# Designing a minibinder for a DUF1326 protein

The target is a DUF1326 domain-containing protein from Micrococcaceae.

Target sequence: MEYTLTGDFLEACDCTVICPCWVDDDPVEGHCTGFVLWEFTQDGQGTESRIDDLVVTGCKVVSVAIHSGNRRDSAAPATSMIYIDVSERTNQEATENQLIQALRGAFAEHPTKKGGGIGPLAELAEMSGTVVGAESARISFKLDKDDHADKNEGSWTATVTRTRTNPEEPEAKPTEDRLIHATGKPERFDVAEDAKRQPLELSNTALSYELQAQNPVTAQAGEKLIINVGALPGGNIHVKDRSGMRGTFRYHHPAS

Starting binder, the first reference: SVDFITKDDVDYILSKLNEALDKFGKGDILDKDEVMKIVEYLLKKARNENLRKIVLQSRNQPYAVLISRGGKITKEKVYRLFAYQLYFYLR

Co-folded model of the target and the binder:
């Protein structure tokens, strides 16, 4: 599988304000439940995000996962569920199913290092542990921007919703399940000198290497984190004042 | 933007970090106020603007640990995080 995937990510978890994994610490409770949201974009030169010949720009993926211990530790058990949203794709030549299958292959079925996989997606698969499923969903990430022009400013809301229909009542209005609802804002460290507090930016972190995040990443104060994913043991949480991270990524793997 | 630094610059800043750790740290575990005083000391001792900028960028790692660990960090962790970050700027 050849790919070039660029864009923005959001991570949120039920750890304290800064996820300990970003600074190579273990979770306080001995486990961590959270998600990573990827939004695929063009890069700064207009190059599309692509898996083999399929342009995936505009698509989103969420991995919701449960980790025991440090997320970078390959001995720590992990279980995850993948959600895929192709509704905002720019690619009008591919079908939705073609894009869903490509993203499923890349994020849910990609071989781990233990299975002989290589490249950034193999690293992510190793961290994700056992993937219990991959489903279509509607994934939304929105910034509530203010006067600041910096890309890392502003409060955010992330949601994952699943639409269900009753096959015995096909004309009934579909129901929507809210699988994930998270809100947050940039974390700022209180300093004495300035009129405006600045976002807490991190570079060259241990977890930045494992996620292949670009420098810098920006710490987030997770105000609300609601996860309702019954397929995951412990996949139902409702917490406040937890942690998150935002940044950019570029995952590249040449054809063999 | 920042430029690469020399080994002499790394040794200098780490020496000043050890001085600050001894001066402001009462025990092996530091609080937020102690870390902020240590950072202020390093900023005053930075002998050029490039080093000052690197200290400003590097300090955010100890700050992240303070936030994630309820306002506590060890002296050893502060030293290691600064040393690790300085390596990325070494020419």
């Amino acid at each position: 599988m050849e790919y070039t995937l660029t864009g923005d990510f959001l991570e949120a978890c039920d750890c304290t304000v800064i996820c300990p994994c970003w600074v190579d610490d273990d979770p306080v409770e001995g486990h961590c439940t959270g998600f990573v949201l990827w939004e695929f974009t063009q890069d700064g030169q207009g190059t599309e995000s692509r898996i083999d010949d399929l342009v995936v720009t505009g698509c989103k993926v969420v991995s919701v996962a449960i980790h025991s211990g440090n997320r970078r530790d390959s001995a720590a058990p992990a279980t995850s569920m993948i959600y895929i949203d192709v509704s905002e794709r720019t690619n009008q030549e591919a079908t939705e199913n073609q894009l869903i299958q490509a993203l499923r292959g890349a994020f849910a079925e990609h071989p781990t290092k233990k299975g002989g996989g290589i490249g950034p997606l193999a690293e992510l698969a190793e961290m994700s542990g056992t993937v219990v499923g991959a489903e279509s969903a509607r994934i939304s990430f929105k910034l509530d921007k203010d006067d600041h022009a910096d890309k890392n400013e502003g409060s955010w809301t992330a949601t994952v919703t699943r639409t269900r229909t009753n096959p015995e009542e096909p004309e009934a209005k579909p129901t929507e399940d809210r699988l994930i609802h998270a809100t947050g804002k940039p974390e700022r460290f209180d300093v004495a000198e300035d009129a405006k507090r600045q976002p807490l930016e991190l570079s060259n972190t241990a977890l930045s290497y494992e996620l292949q995040a670009q420098n810098p990443v920006t710490a987030q104060a997770g105000e609300k984190l609601i996860i309702n994913v019954g397929a995951l043991p412990g996949g139902n949480i409702h917490v406040k004042d937890r942690s998150g991270m935002r940044g950019t990524f570029r995952y590249h793997h040449p054809a063999s | 933007s920042v430029d690469f630094i020399t080994k002499d610059d790394v040794d200098y800043i780490l020496s000043k970090l050890n001085e600050a750790l001894d001066k402001f740290g009462k025990g092996d575990i530091l609080d937020k106020d102690e870390v902020m005083k240590i950072v202020e000391y390093l900023l005053k001792k930075a002998r050029n603007e490039n080093l000052r900028k690197i200290v400003l960028q590097s300090r955010n790692q100890p700050y992240a640990v303070l936030i994630s660990r309820g306002g506590k960090i060890t002296k050893e962790k502060v030293y290691r995080l600064f040393a690790y970050q300085l390596y990325f700027y070494l020419r």

All structures and binding outcomes here are computed predictions, not measurements.

## 1. Q to K at position 61

Q61, in the binder's third helix, hydrogen-bonds to the backbone of target S203. Can lysine take its place?

The change is computed to be unfavorable, and no reliable pose emerges. A longer, charged side chain may fit poorly against this backbone.

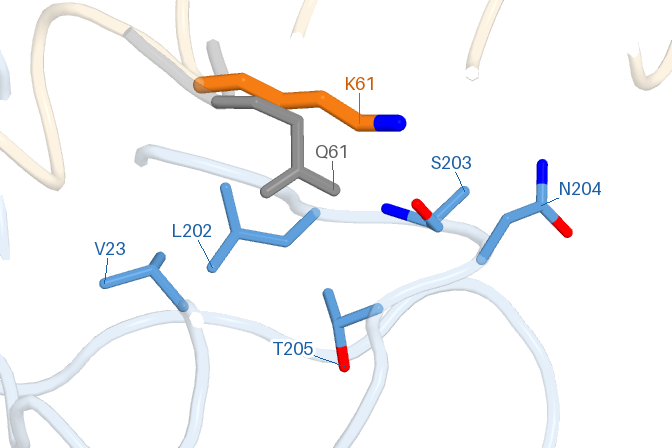
Q (gray) to K (orange) at position 61, overlaid on the reference pose, with target S203 and T205 in blue. Throughout, dashed lines are the polar contacts of just the one model drawn; some don't hold up in repeat predictions, and the text doesn't count them.

## 2. L to E at position 66

Binder L66 only grazes target F189. What happens if it becomes glutamate?

The prediction is very harmful, leaving the binder's placement uncertain. So faint a contact hardly explains this; leucine may support the binder's own fold.

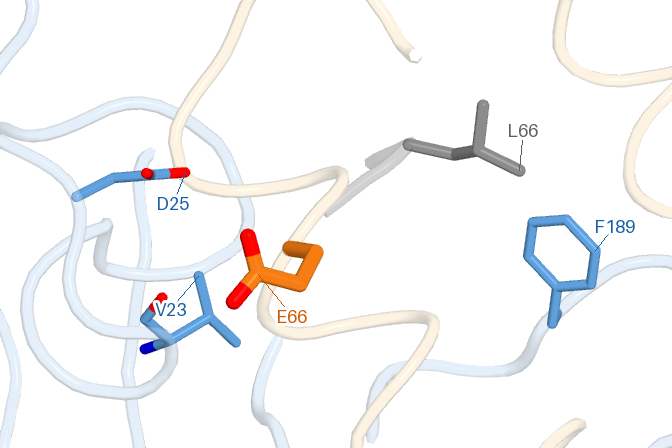
L to E at position 66, overlaid on the reference pose, with target D25 and F189.

## 3. K to M at position 32

K32, in the binder's second helix, rests against target F189. How does methionine fare there?

A much weaker binder is expected, with no dependable pose. Methionine keeps a long nonpolar chain, so lysine's charged tip may be what matters.

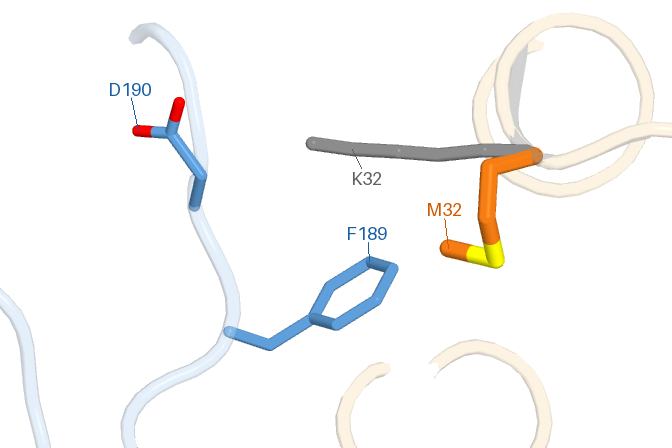
K to M at position 32, overlaid on the reference pose, with target F189 and D190.

## 4. I to M at position 13

I13, in the binder's first helix, has no lasting target contact. Does methionine make a difference?

It is predicted to be helpful and joins the reference. M13 makes no lasting contact either, but binder K77 gains a hydrogen bond to target D24's backbone, and binder Q85 one to target N204. Packing on target L202 and P20 is lost. The more flexible side chain may let the helices settle differently.

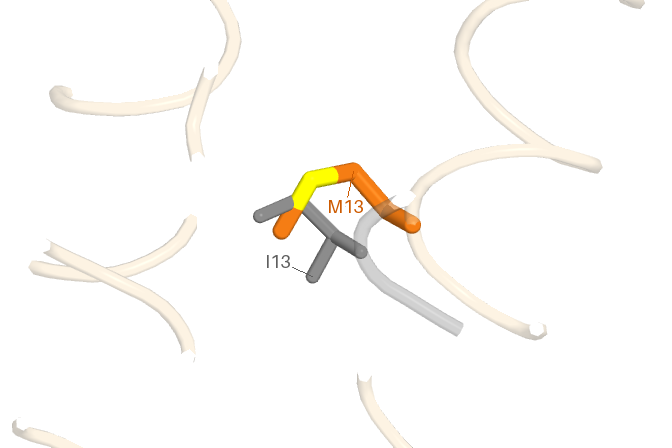
I to M at position 13, with no target residue nearby.

## 5. Q to N at position 61

Binder Q61 bonds to the backbone of target S203. What does a shorter amide do?

The change is computed to be strongly unfavorable, and the pose becomes unreliable. In this reference, asparagine may fall short of its partner.

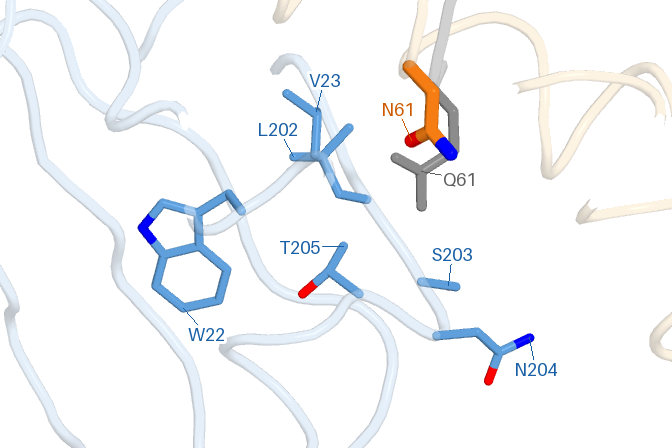
Q to N at position 61, with target L202, S203 and N204.

## 6. K to F at position 77

K77, in the binder's fourth helix, hydrogen-bonds to target D24's backbone. Would an aromatic ring suit this spot?

Phenylalanine is predicted to be very harmful, yielding no trustworthy pose. Its ring cannot donate that bond and probably suits the target's acidic D24–D26 loop poorly.

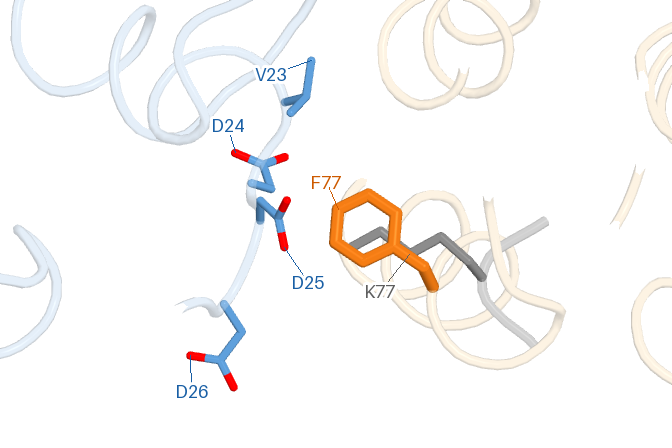
K to F at position 77, with target D24, D25 and D26.

## 7. P to A at position 62

P62, in the binder's third helix, makes no consistent target contact. What follows from alanine there?

This variant is expected to be a stronger binder and becomes the reference. A62 has no consistent contact either, but binder R59 gains a salt bridge to target D194, and binder Y63 meets target L200, while binder K32 leaves target F189. Alanine restores the backbone NH that proline lacks, possibly regularizing the helix.

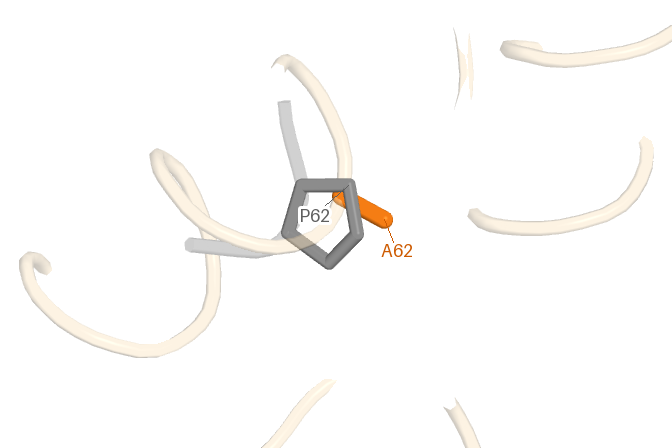
P to A at position 62, with no target residue nearby.

## 8. R to N at position 59

Binder R59 lies against target V191 and A192 and pairs with D194. Can asparagine serve?

The change is computed to be unfavorable. N59 merely brushes target F189, while binder M36 and Y63 lose target V191, and binder Q57 loses target S203. Asparagine probably lacks the necessary reach and charge.

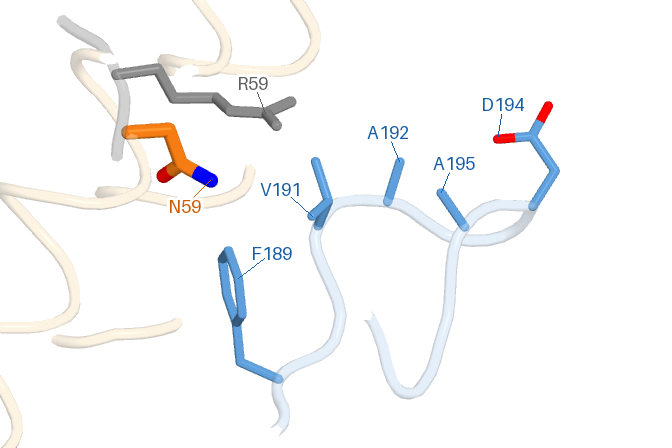
R to N at position 59, with target F189, V191 and D194.

## 9. Q to T at position 85

Q85, in the binder's fourth helix, hydrogen-bonds to target S203 and N204. Is threonine's hydroxyl a substitute?

A weaker binder is expected. T85 keeps no stable target contact, likely because it is too short to reach the loop.

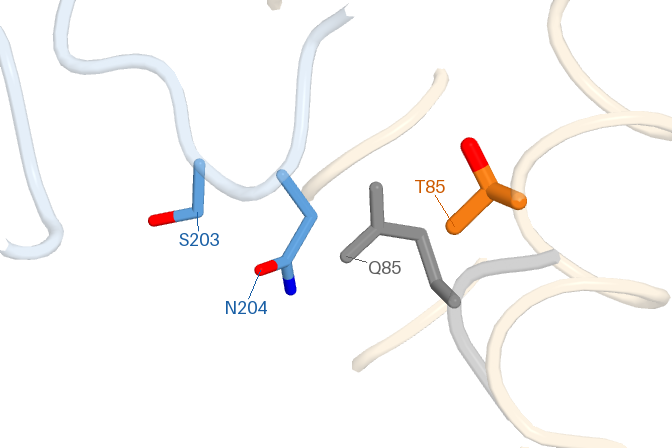
Q to T at position 85, with target S203 and N204.

## 10. R to I at position 59

Besides pairing with target D194, binder R59 touches the target's nonpolar V191 and A192. How does a purely hydrophobic residue compare?

Isoleucine is predicted to be very harmful. It holds no steady contact, and the binder loses other contacts with target D190, V191 and S203, although binder N60 gains target F189. A short, branched hydrocarbon apparently replaces neither arginine's packing nor its salt bridge.

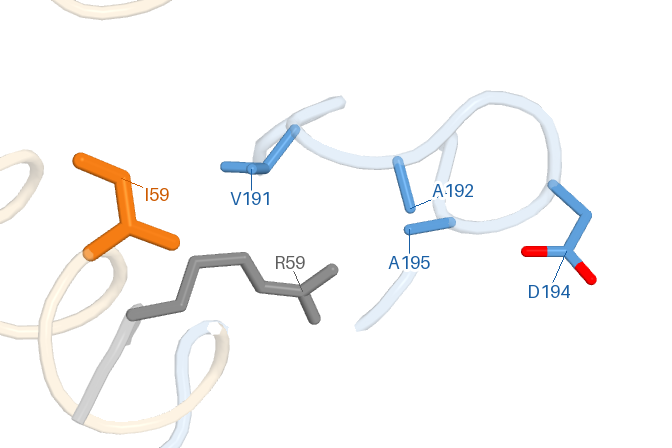
R to I at position 59, with target V191, A192 and D194.

## 11. N to S at position 60

Binder N60 meets a target strand, touching L200 and bonding to E201's backbone. What if it shrinks to serine?

The result is computed to be unfavorable. S60 keeps the bond but loses L200. Binder I67 gains target E187, while binder K32 loses its bond to target D190's backbone. Asparagine's bulk seems to count alongside its polarity.

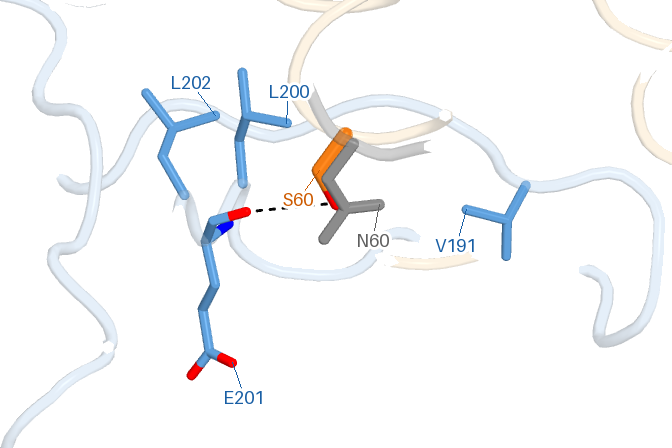
N to S at position 60, with target L200 and E201.

## 12. R to K at position 59

Binder R59 reaches across target V191 and A192 to D194. Is lysine, also positive, interchangeable with it?

The variant is expected to be a weaker binder. K59 has no persistent contact, and binder K32 and Y63 lose their holds on target D190 and L200, respectively. Charge alone appears insufficient without arginine's longer reach and broad guanidinium group.

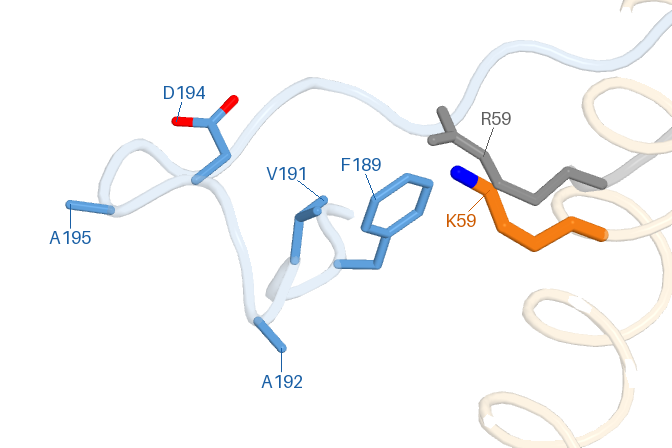
R to K at position 59, with target V191, A192 and D194.

## 13. Q to N at position 61

Binder Q61 now touches target T205 as well as bonding to S203's backbone. How does asparagine fare in this reference?

Here it is predicted to be helpful, and it is carried forward. N61 keeps the S203 bond without touching T205, so contacts alone do not explain the gain. This variant differs from trial 5's only by alanine at position 62, which may position the helix to suit a shorter amide. A change's value can depend on its neighbors.

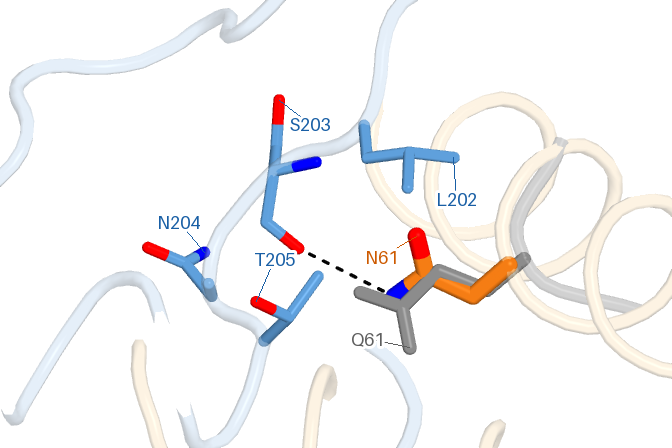
Q to N at position 61, with target S203 and T205.

## 14. A to S at position 64

Binder A64 nestles against target L202 in the current reference. What does adding a hydroxyl do?

It is computed to be strongly unfavorable. S64 touches target I18 and L202, and binder K32 trades its backbone bond with target D190 for a salt bridge. However, binder R59 loses target V191, and binder Y63 loses D190. A hydroxyl among hydrophobic side chains may be costly to bury and may displace the helix.

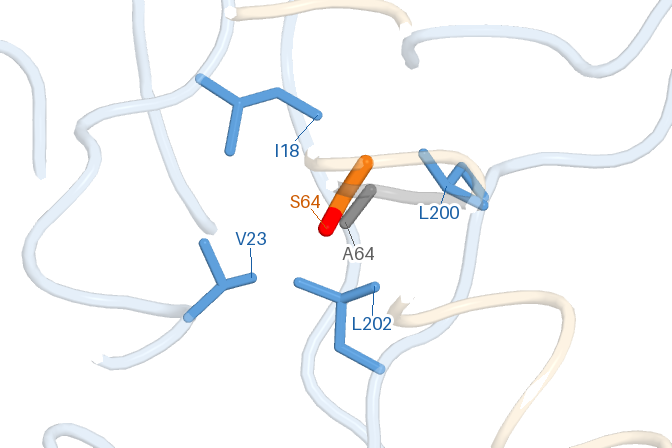
A to S at position 64, with target I18 and L202.

## 15. N to H at position 61

Binder N61 bonds to target S203's backbone. How does histidine, another hydrogen-bond donor, compare?

Histidine is predicted to be harmful. It keeps the bond and adds packing against target L202 and T205, but binder A64 loses L202. The ring may crowd out that close fit.

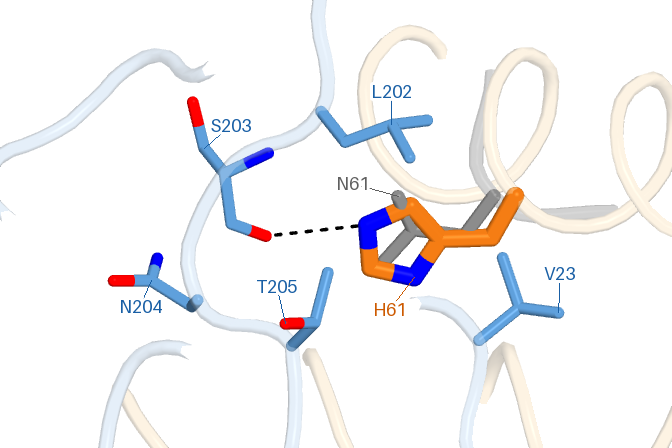
N to H at position 61, with target L202, S203 and T205.

## 16. Y to I at position 63

Binder Y63 spreads over target F189, D190, V191 and L200. Does isoleucine suit this largely nonpolar patch?

A weaker binder is expected. I63 retains only F189, binder M36 loses target V191, and binder R59 loses its salt bridge to target D194. Tyrosine's broad ring probably spans the strands and steadies neighboring contacts.

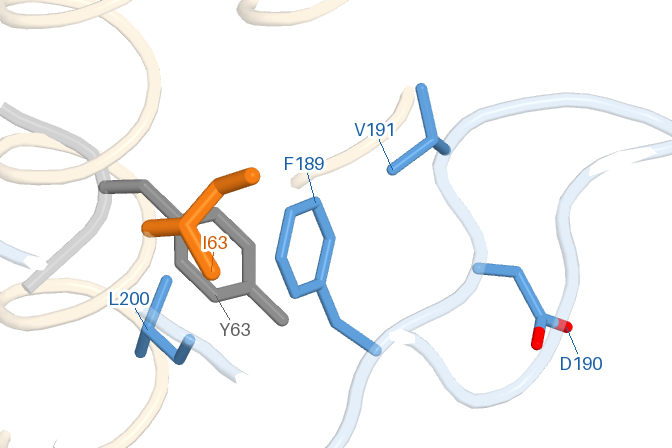
Y to I at position 63, with target F189, V191 and L200.

## What this target wants

The best design combines I to M at position 13, P to A at position 62 and Q to N at position 61. It is expected to be a much stronger binder than the start, and its interface is predicted with confidence.

Final sequence: SVDFITKDDVDYMLSKLNEALDKFGKGDILDKDEVMKIVEYLLKKARNENLRKIVLQSRNNAYAVLISRGGKITKEKVYRLFAYQLYFYLR

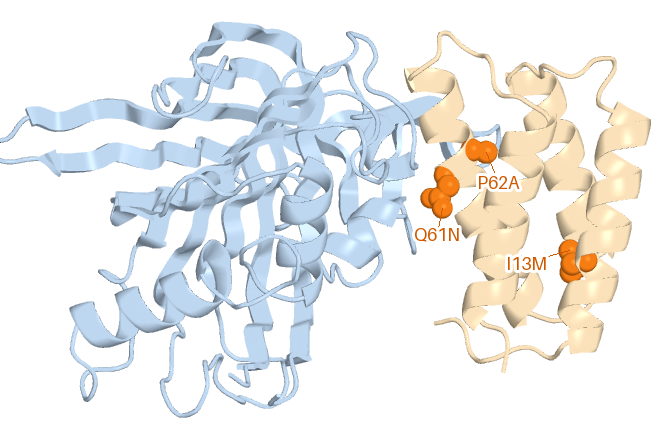
The final complex, with the target pale blue, the binder pale orange and the changed side chains as orange spheres.

The predictions favor an interface centered on the binder's third helix: arginine at 59 for target D194, asparagines at 60 and 61 for the backbones of target E201 and S203, tyrosine at 63 across the hydrophobic strands, and a small nonpolar residue at 64 against target L202. Asparagine at 61 is favored only once alanine replaces proline at 62; that alanine and methionine at 13 appear to help indirectly.

Around this center, they favor lysines at 32 and 77 for the backbones of target D190 and D24, glutamine at 85 for the target's S203 loop, and leucine at 66. They argue against shortening side chains at 59, 60, 63 or 85, swapping arginine for lysine at 59, making either lysine hydrophobic, placing lysine or histidine at 61, and adding polarity at 64 or 66.